Antibody variants against a LytR/AlgR family response regulator

The binder, an antibody Fv, covers a surface of strands and loops bordered by a helix, where acidic side chains lie among hydrophobic patches. The target is a LytR/AlgR family response regulator transcription factor from Coprobacillaceae, and the sequence may be one domain of it.

Target: MLLKDIFYMERKLRTTFIVTPTHTYSTSEKLEDLLKRLGETFAMPHRSYIINLKMVQEITKDSALLVDGTSIPISRSYYKTLKDQINNLIP

Starting design: VH: EVQLVQSGAEVKKPGASVKVSCKASGYTFLDRAIHWVRQAPGQGLEWIGYINPLLRRATYRRKFQGRVTMTADTSTSTVYMELSSLRSEDTAVYYCARRPERGSAPLYWGQGTLVTVSS VL: DVQVTQSPSSLSASVGDRVTITCRSSQSVRSTDGKDLLSWYLHKPGKAPQLLIYEASTRASGVPDRFSGSGSGTDFTLTISSLQPEDFATYYCQQRDIDTYTFGQGTKVEIK

Backbone model:
Amino acid sequence: MLLKDIFYMERKLRTTFIVTPTHTYSTSEKLEDLLKRLGETFAMPHRSYIINLKMVQEITKDSALLVDGTSIPISRSYYKTLKDQINNLIP
Amino acid sequence: EVQLVQSGAEVKKPGASVKVSCKASGYTFLDRAIHWVRQAPGQGLEWIGYINPLLRRATYRRKFQGRVTMTADTSTSTVYMELSSLRSEDTAVYYCARRPERGSAPLYWGQGTLVTVSS
Amino acid sequence: DVQVTQSPSSLSASVGDRVTITCRSSQSVRSTDGKDLLSWYLHKPGKAPQLLIYEASTRASGVPDRFSGSGSGTDFTLTISSLQPEDFATYYCQQRDIDTYTFGQGTKVEIK
């Protein structure tokens, strides 16, 4: 599994699902711990999600649209931090 | 209300470049990607690519890769599509378009810009 | 690139007829969150395309209920239950793939 292929990760109960275009992997590792090991192109839009910013087509105050048309919720408390992180990545 | 207003018609010679503008209003410009679609005379609709002004990210259909460049100017809420090395088969009406807030397909369209490439 | 083929290329029909147009893509159009990402457009000369159906079967706002979409995976259908004079147009399906979009070649509907 290559990091560049990840669309998003979702935490459901005690399992984290790592979603790619071809396969879904699982781990018991928490999103916060995974994020520490991921590069700056990964962000949390919601307490239950990590998204790969390289796989994002649009970001609004309510959701992130991924390149395959999947919508990931953005919670109000994460929106500003997410926008700031994106601004720091853009030259 | 959402509006996409495009620049006027262009006549170009083969080998030249054309730059078509699409001025957006009625929404938060940075929130949405702008797509470009064209239709040559007697042909169907053809998707060219899109740009997201927030992410500064554009994706182009392979056949246009290397000839198309999309840019955005946030101060004027305007997207540009530049097509270089023009050929007669690039003669078409060019549309910009935006998705609705719900859904995965463009709903709001510009009025179209005729680009004619002739010797 | 994904190939998208419409059938038929053209048809003639009378007002009140039931019209069916099919769209077939070379690869599945389904997103990872389970949406079938095929759309249908109506296009008349001199006008911008008009979205009719998105996500295979969801009617866009303001579109009459005589238009319906169905299908999944790679095979999709647009149905006009009772053709009206204003439905003379060319119809396009559009498939979304990963970060790209492909229109079908179009179906011209001519009213007798």
């Amino acid at each position: 599994m290559l990091l560049k292929d990840i669309f998003y990760m979702e935490r459901k109960l005690r399992t984290t699902f790592i979603v790619t275009p071809t396969h879904t992997y699982s781990t018991s590792e928490k999103l916060e711990d995974l994020l520490k090991r991921l590069g700056e192109t990964f962000a949390m839009p919601h307490r239950s999600y990590i998204i790969n910013l390289k796989m994002v087509q649009e970001i609004t105050k309510d959701s992130a649209l991924l390149v395959d048309g999947t919508s990931i919720p953005i919670s109000r408390s994460y929106y500003k931090t997410l926008k700031d992180q994106i601004n720091n990545l853009i030259p | 209300e959402v509006q996409l207003v495009q620049s006027g018609a262009e006549v170009k010679k083969p080998g030249a470049s054309v730059k078509v503008s699409c001025k957006a209003s009625g929404y938060t410009f940075l929130d949405r990607a702008i797509h470009w679609v064209r239709q040559a005379p007697g042909q169907g609709l053809e998707w060219i690519g899109y740009i997201n002004p927030l992410l500064r990210r554009a994706t182009y259909r392979r056949k246009f890769q290397g000839r198309v460049t999309m840019t955005a100017d946030t101060s004027t809420s305007t997207v540009y599509m530049e097509l270089s090395s023009l050929r007669s088969e690039d003669t078409a009406v060019y549309y910009c378009a935006r998705r609705p807030e719900r859904g995965s397909a463009p709903l709001y369209w510009g009025q179209g810009t005729l680009v004619t490439v002739s010797s | 690139d994904v190939q998208v083929t419409q059938s038929p290329s053209s048809l003639s029909a009378s007002v009140g007829d039931r019209v069916t147009i099919t769209c077939r893509s070379s690869q599945s159009v389904r997103s990872t969150d389970g949406k079938d990402l095929l759309s249908w457009y109506l296009h008349k000369p001199g006008k911008a395309p008009q979205l009719l159906i998105y996500e295979a079967s969801t009617r866009a706002s303001g579109v009459p209920d005589r238009f319906s979409g169905s299908g999944s995976g790679t095979d999709f259908t647009l149905t006009i239950s009772s053709l009206q004079p204003e439905d003379f147009a060319t119809y396009y399906c559009q498939q979304r793939d990963i970060d790209t979009y492909t229109f079908g070649q179009g179906t011209k509907v001519e009213i007798k």

All structures and binding outcomes here are computational estimates, and none has been measured. Numbering is sequential along each chain. Binder residues are marked heavy or light, and unmarked residues belong to the target. Each step is compared with the parent, the best design up to that point.

Step 1 changes heavy leucine 55 to glutamate and heavy arginine 99 to glutamine, and ranks worse. In the parent, heavy Leu55 rests against Val56 and Ile86, while heavy Arg99 lies against Leu65 and forms a salt bridge with Glu58. The variant docks differently, with the glutamate paired to Lys54 and the glutamine bonded to the backbone of Ile90 and Pro91. Losing both a hydrophobic contact and a charge pair may unsettle the original pose.

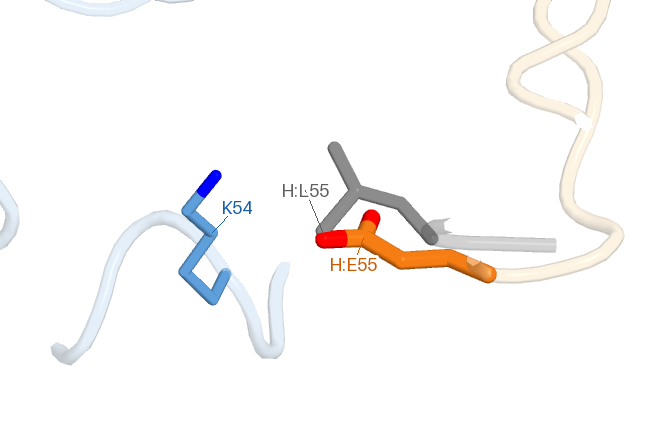
Heavy leucine 55 to glutamate near Lys54, with the old binder laid onto the new pose (old side chain gray, new orange, target residues blue). Each close-up shows one of several predicted models, with close polar atoms joined by dashes; the text goes by what most predictions agree on, which may be fewer bonds.

Step 2 changes heavy aspartate 31 to asparagine, light threonine 32 to serine and light isoleucine 98 to glutamate. It ranks far worse. No reliable pose emerges, so the new contacts are unknown. Light Ile98 grazes Phe7, Pro21, Val67 and Asp68, a hydrophobic and acidic setting that may suit glutamate poorly.

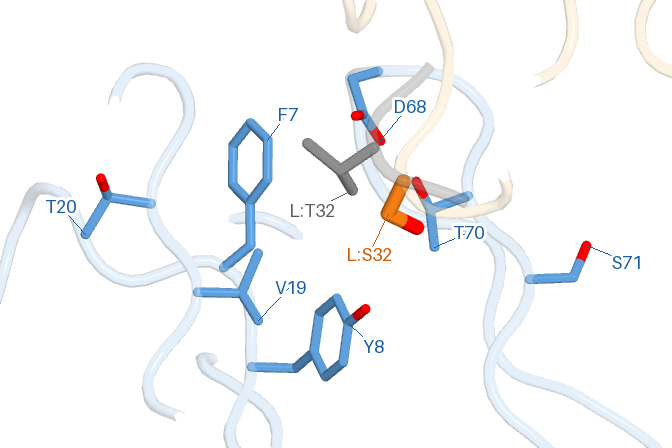
Light threonine 32 to serine, overlaid on the parent's pose near Phe7, Val19, Asp68 and Thr70.

With heavy leucine 55 to lysine and light isoleucine 98 to tyrosine, step 3 ranks far worse. This variant also cannot be placed with confidence. A charge where the leucine meets Val56 and Ile86 is a plausible cost, though the changes are not separated.

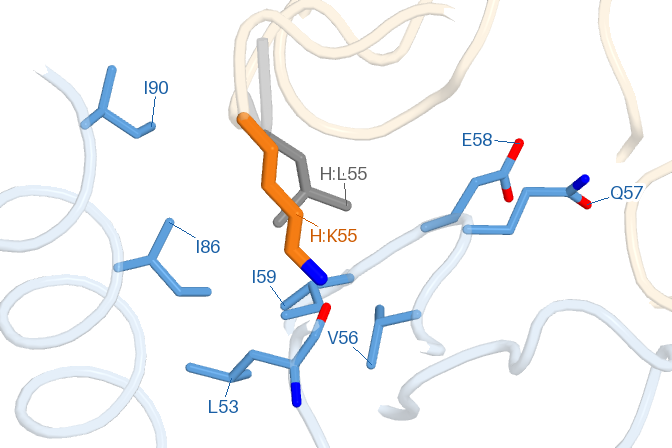
Heavy leucine 55 to lysine, overlaid on the parent's pose near Val56, Ile86 and Ile90.

Step 4 changes light threonine 58 to asparagine and light arginine 96 to leucine. It ranks better and becomes the parent. Light Arg96 hydrogen bonds to Gln57 and the backbone of Leu66 and Val67. The leucine gives up those bonds but stays against Asp68, and light Leu37 settles onto Gly69. A shorter, nonpolar side chain may let this target loop sit more snugly. Light position 58 has no lasting contact with the target, although an indirect effect is possible.

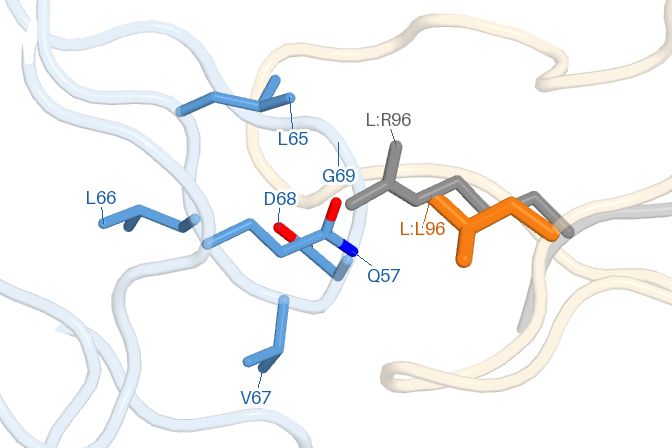
Light arginine 96 to leucine beside Gln57, Val67, Asp68 and Gly69.

Step 5 combines light aspartate 33 to asparagine, light leucine 96 to lysine and light aspartate 99 to alanine, and ranks worse. The asparagine loses the aspartate's hydrogen bonds to Thr70 and Ser71. The lysine restores bonds to Gln57 and Val67, and the alanine keeps the backbone bond to Val67. A looser hold around Thr70, or the return of a long cation at light position 96, could explain the drop.

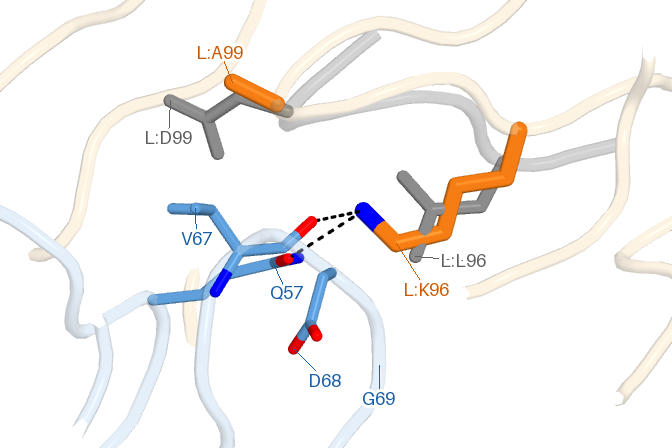
Light leucine 96 to lysine and light aspartate 99 to alanine near Gln57 and Val67.

In step 6, light serine 31 to threonine and light aspartate 33 to glutamate give a variant that ranks far worse. The threonine keeps contact with Gly69 but leaves Asp68. The glutamate still touches Thr70 but bonds to neither it nor Ser71, and light Thr32 loses its backbone bond to Asp68. Each change adds only a carbon, which suggests that this CDR-L1 loop depends on exact spacing.

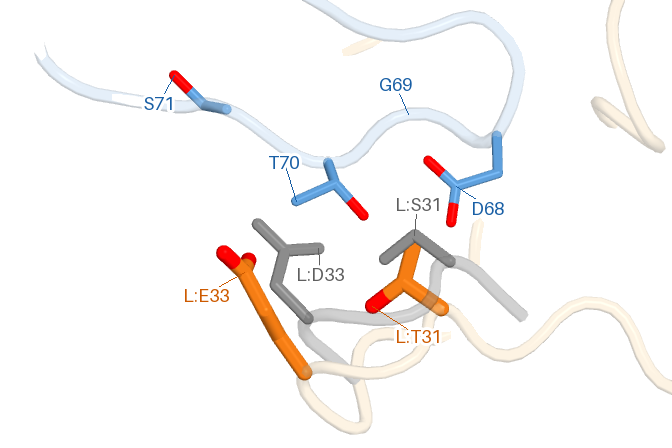
Light aspartate 33 to glutamate and light serine 31 to threonine along Asp68 to Ser71.

Step 7 changes heavy alanine 33 to histidine and heavy arginine 99 to methionine, and ranks far worse. Both parent residues meet Glu58, and the variant has no dependable pose. Adding bulk beside that glutamate while removing a nearby positive charge may be responsible.

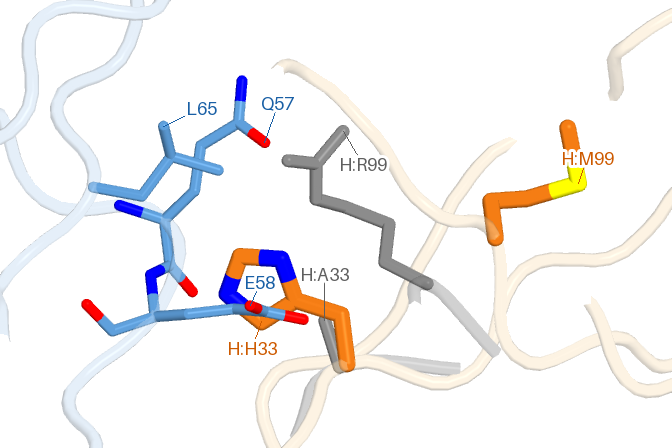
Heavy alanine 33 to histidine and heavy arginine 99 to methionine, overlaid on the parent's pose near Gln57, Glu58 and Leu65.

Step 8 takes heavy leucine 30 to valine, heavy aspartate 31 to methionine and heavy tyrosine 50 to threonine. The result ranks far worse. The methionine trades a hydrogen bond to Tyr79 and a salt bridge to Lys83 for packing against Ile59 and Lys83, plus a backbone bond to Ile59. It may displace heavy Leu54, which loses those same neighbors. The threonine falls short of Gln57, which the tyrosine touches, and the valine stays off the interface.

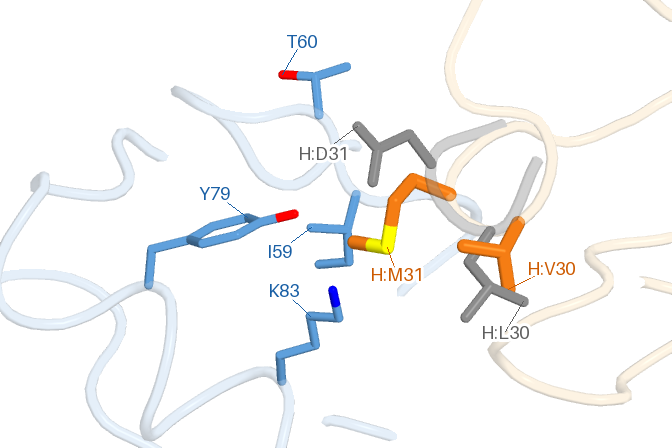
Heavy aspartate 31 to methionine and heavy leucine 30 to valine, with Ile59, Thr60, Tyr79 and Lys83.

Step 9 changes light threonine 32 to serine and light aspartate 99 to alanine. It ranks about level with the parent, which stays. The serine loses packing against Phe7 and Val19 and the side-chain bond to Thr70, while light Ile98 moves onto Phe7. Both changed positions keep their backbone bonds, which may be why smaller side chains are tolerated.

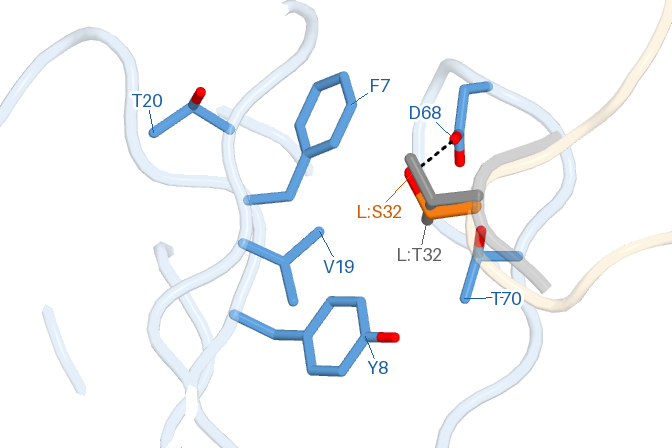
Light threonine 32 to serine among Phe7, Val19, Asp68 and Thr70.

Heavy alanine 33 to asparagine, heavy arginine 99 to methionine and light leucine 96 to serine make up step 10, which ranks far worse. The asparagine adds a bond to the Gln57 backbone, but the methionine leaves Glu58 and Leu65, and the serine leaves Asp68. Heavy Glu101 now approaches Glu58, so repulsion probably replaces the arginine's attraction.

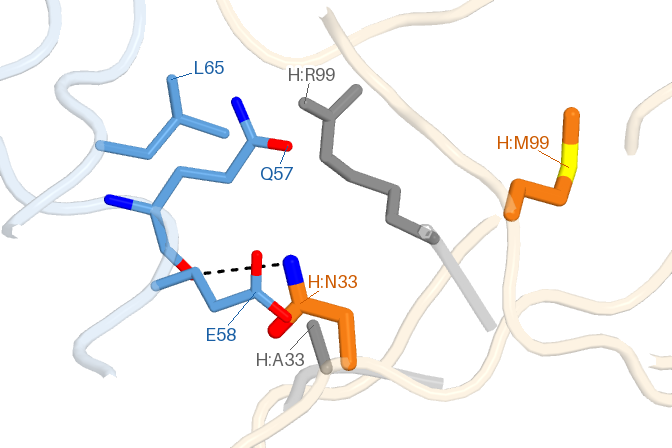
Heavy alanine 33 to asparagine and heavy arginine 99 to methionine, with Gln57, Glu58 and Leu65.

Step 11 changes heavy proline 100 to glycine, light threonine 32 to valine and light aspartate 99 to asparagine. It ranks better, and all three changes carry forward. Valine, shaped like threonine but without its hydroxyl, drops the side-chain bonds to Asp68 and Thr70, keeps the backbone bonds and nestles against Phe7, Val19 and Thr70. The asparagine holds Val67 as before, and heavy Arg57 gains contact with Lys54. The glycine makes no stable contact but may relax CDR-H3. The gain cannot be assigned to one change.

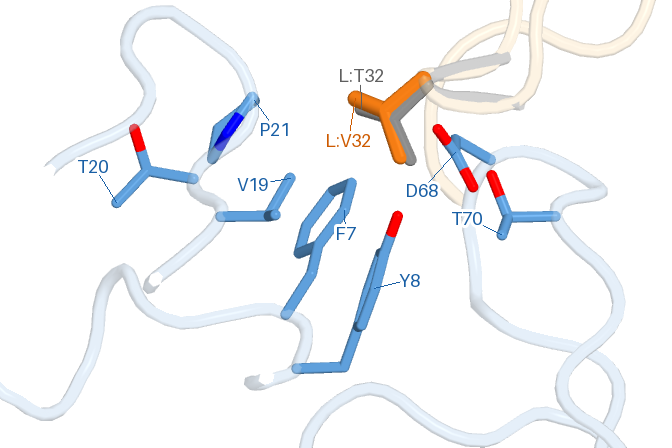
Light threonine 32 to valine among Phe7, Val19, Asp68 and Thr70.

Step 12 changes heavy leucine 55 to threonine, light serine 31 to alanine and light valine 32 to alanine, and ranks worse. The threonine leaves Val56 and only brushes Ile86, and heavy Arg57 loses its bond to the Val56 backbone. Light Ala31 still meets Asp68, but light Ala32 packs against Phe7 alone. Both hydrophobic patches appear underfilled.

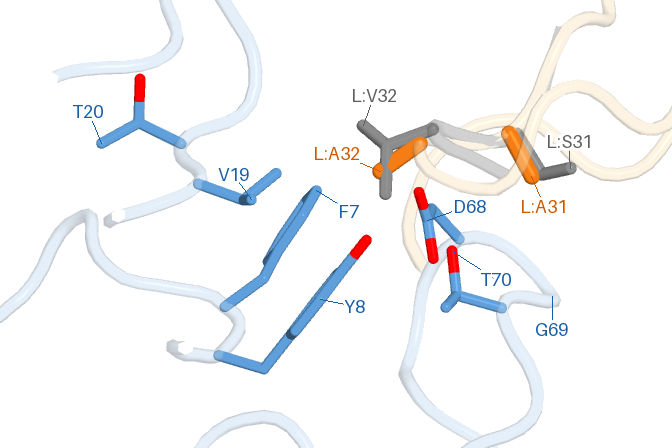
Light valine 32 to alanine and light serine 31 to alanine near Phe7, Val19, Asp68 and Thr70.

With heavy leucine 30 to phenylalanine, heavy arginine 32 to lysine and heavy glycine 103 to leucine, step 13 ranks worse. The lysine preserves the Glu58 salt bridge and the contact with Thr60, and neither of the other new residues engages the target. The contacts do not explain this result.

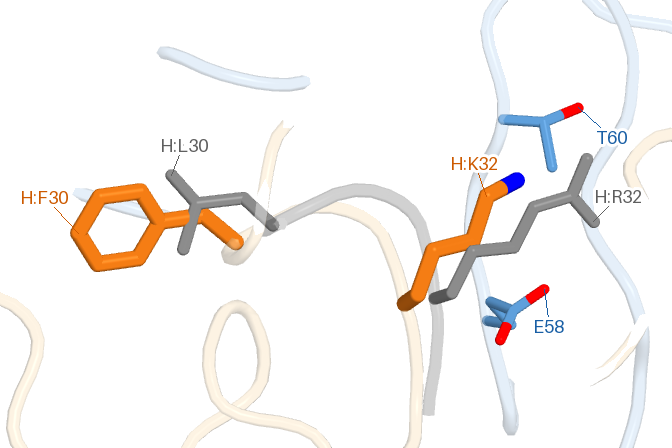
Heavy arginine 32 to lysine and heavy leucine 30 to phenylalanine, with Glu58 and Thr60.

Step 14 changes heavy alanine 33 to histidine, heavy asparagine 52 to tryptophan and light valine 32 to leucine. It ranks worse. Each larger residue reaches more of the target: the histidine adds a bond to Glu58, the tryptophan spans Val56 to Ile59, and the leucine extends to Pro21. However, the asparagine's bond to the Gln57 backbone goes, heavy Leu54 leaves Ile59 and heavy Leu55 leaves Val56. The added bulk seems to push existing contacts apart.

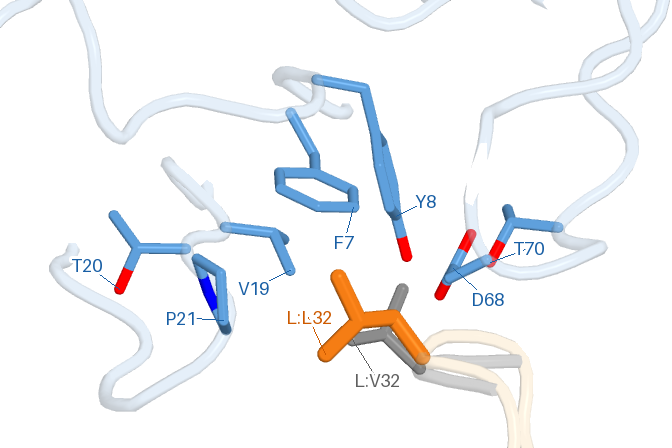
Light valine 32 to leucine near Phe7, Val19, Pro21 and Asp68.

In step 15, light valine 32 to threonine and light leucine 37 to alanine leave the ranking about unchanged, so the parent is kept. The threonine regains side-chain bonds to Asp68 and Thr70, while both the alanine and light Lys35 lose contact with Gly69. These effects may be small or may cancel.

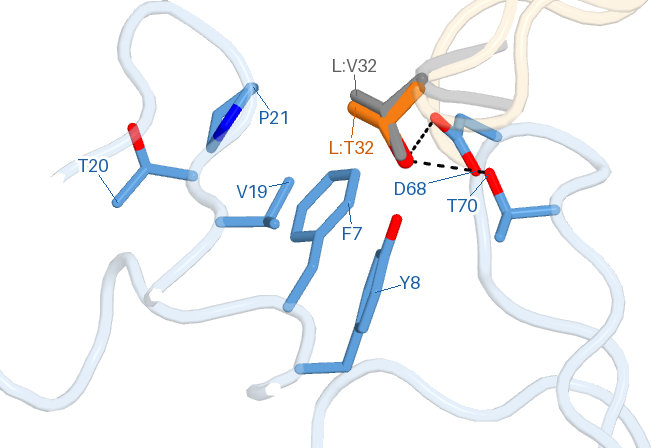
Light valine 32 to threonine among Phe7, Val19, Asp68 and Thr70.

Step 16 changes heavy tyrosine 50 to histidine, light leucine 37 to asparagine and light isoleucine 98 to tyrosine. It ranks about the same and is not carried forward. The new tyrosine reaches Phe7 and Met55 as well as Val67, and the asparagine exchanges contact with Gly69 for a bond to the Asp68 backbone. The histidine only skims Gln57, perhaps offsetting the added packing.

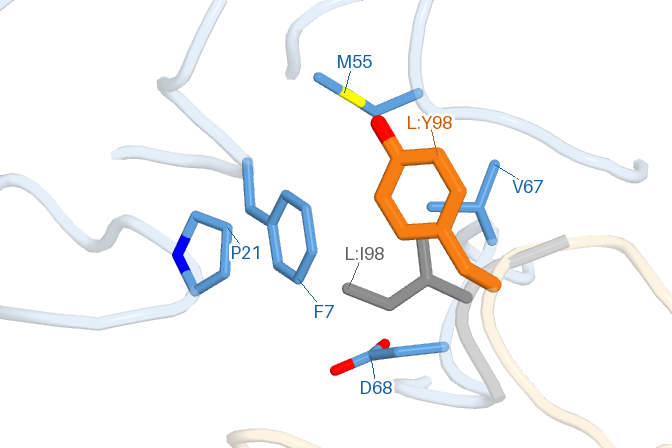
Light isoleucine 98 to tyrosine near Phe7, Met55 and Val67.

Step 17 changes heavy leucine 54 to alanine, heavy arginine 99 to tyrosine and light isoleucine 98 to tyrosine, and ranks far worse. The alanine gives up the leucine's packing against Ile59, Lys83 and Ile86, and heavy Tyr99 loses Leu65 and the Glu58 salt bridge. Light Tyr98 lies against Phe7 and Val67 and is tolerated in step 16, so the heavy changes are the likelier cause.

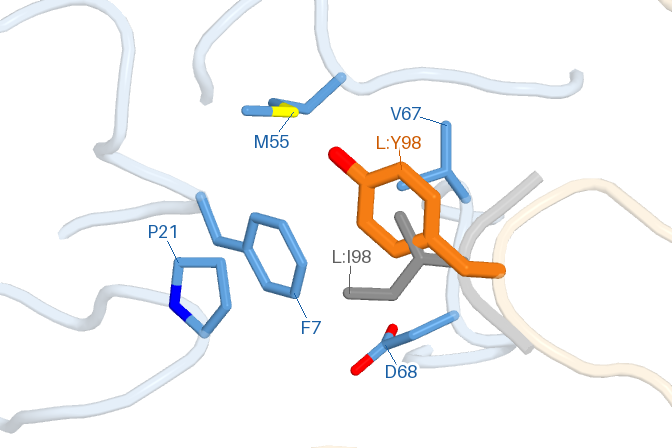
Light isoleucine 98 to tyrosine, with Phe7, Pro21, Met55, Val67 and Asp68.

The best design overall is that of step 11, which ranks far better than the start and has a confidently predicted interface. It carries heavy proline 100 to glycine and, in the light chain, threonine 32 to valine, threonine 58 to asparagine, arginine 96 to leucine and aspartate 99 to asparagine.

Final design: VH: EVQLVQSGAEVKKPGASVKVSCKASGYTFLDRAIHWVRQAPGQGLEWIGYINPLLRRATYRRKFQGRVTMTADTSTSTVYMELSSLRSEDTAVYYCARRGERGSAPLYWGQGTLVTVSS VL: DVQVTQSPSSLSASVGDRVTITCRSSQSVRSVDGKDLLSWYLHKPGKAPQLLIYEASNRASGVPDRFSGSGSGTDFTLTISSLQPEDFATYYCQQLDINTYTFGQGTKVEIK

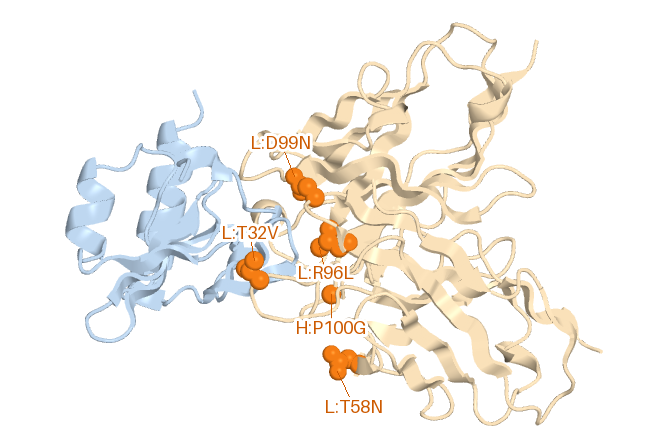
The final complex, with the target pale blue, the binder pale orange and side chains that differ from the start as orange spheres.

Because every step combines changes, preferences at single positions remain inferences. On the heavy chain, the predictions favor arginines at 32 and 99 around Glu58, and leucines at 54 and 55 against Val56, Ile59 and Ile86. They also favor compact residues along the Gln57 strand, namely heavy Ala33 and heavy Asn52, with heavy Asp31 toward Tyr79 and a ring at heavy 50.

On the light chain, they favor valine or threonine at 32 beside Phe7 and Val19, aspartate at 33 to hold Thr70 and Ser71, and leucine at 96 against Asp68. Light 99 bonds to Val67 through its backbone and accepts several small side chains, while light 98 accommodates isoleucine or tyrosine. For predicted binding, the things to avoid are losing the arginine at heavy 99, shrinking or charging the heavy leucine pair, crowding the Gln57 strand, and lengthening the side chains at light 31 and 33.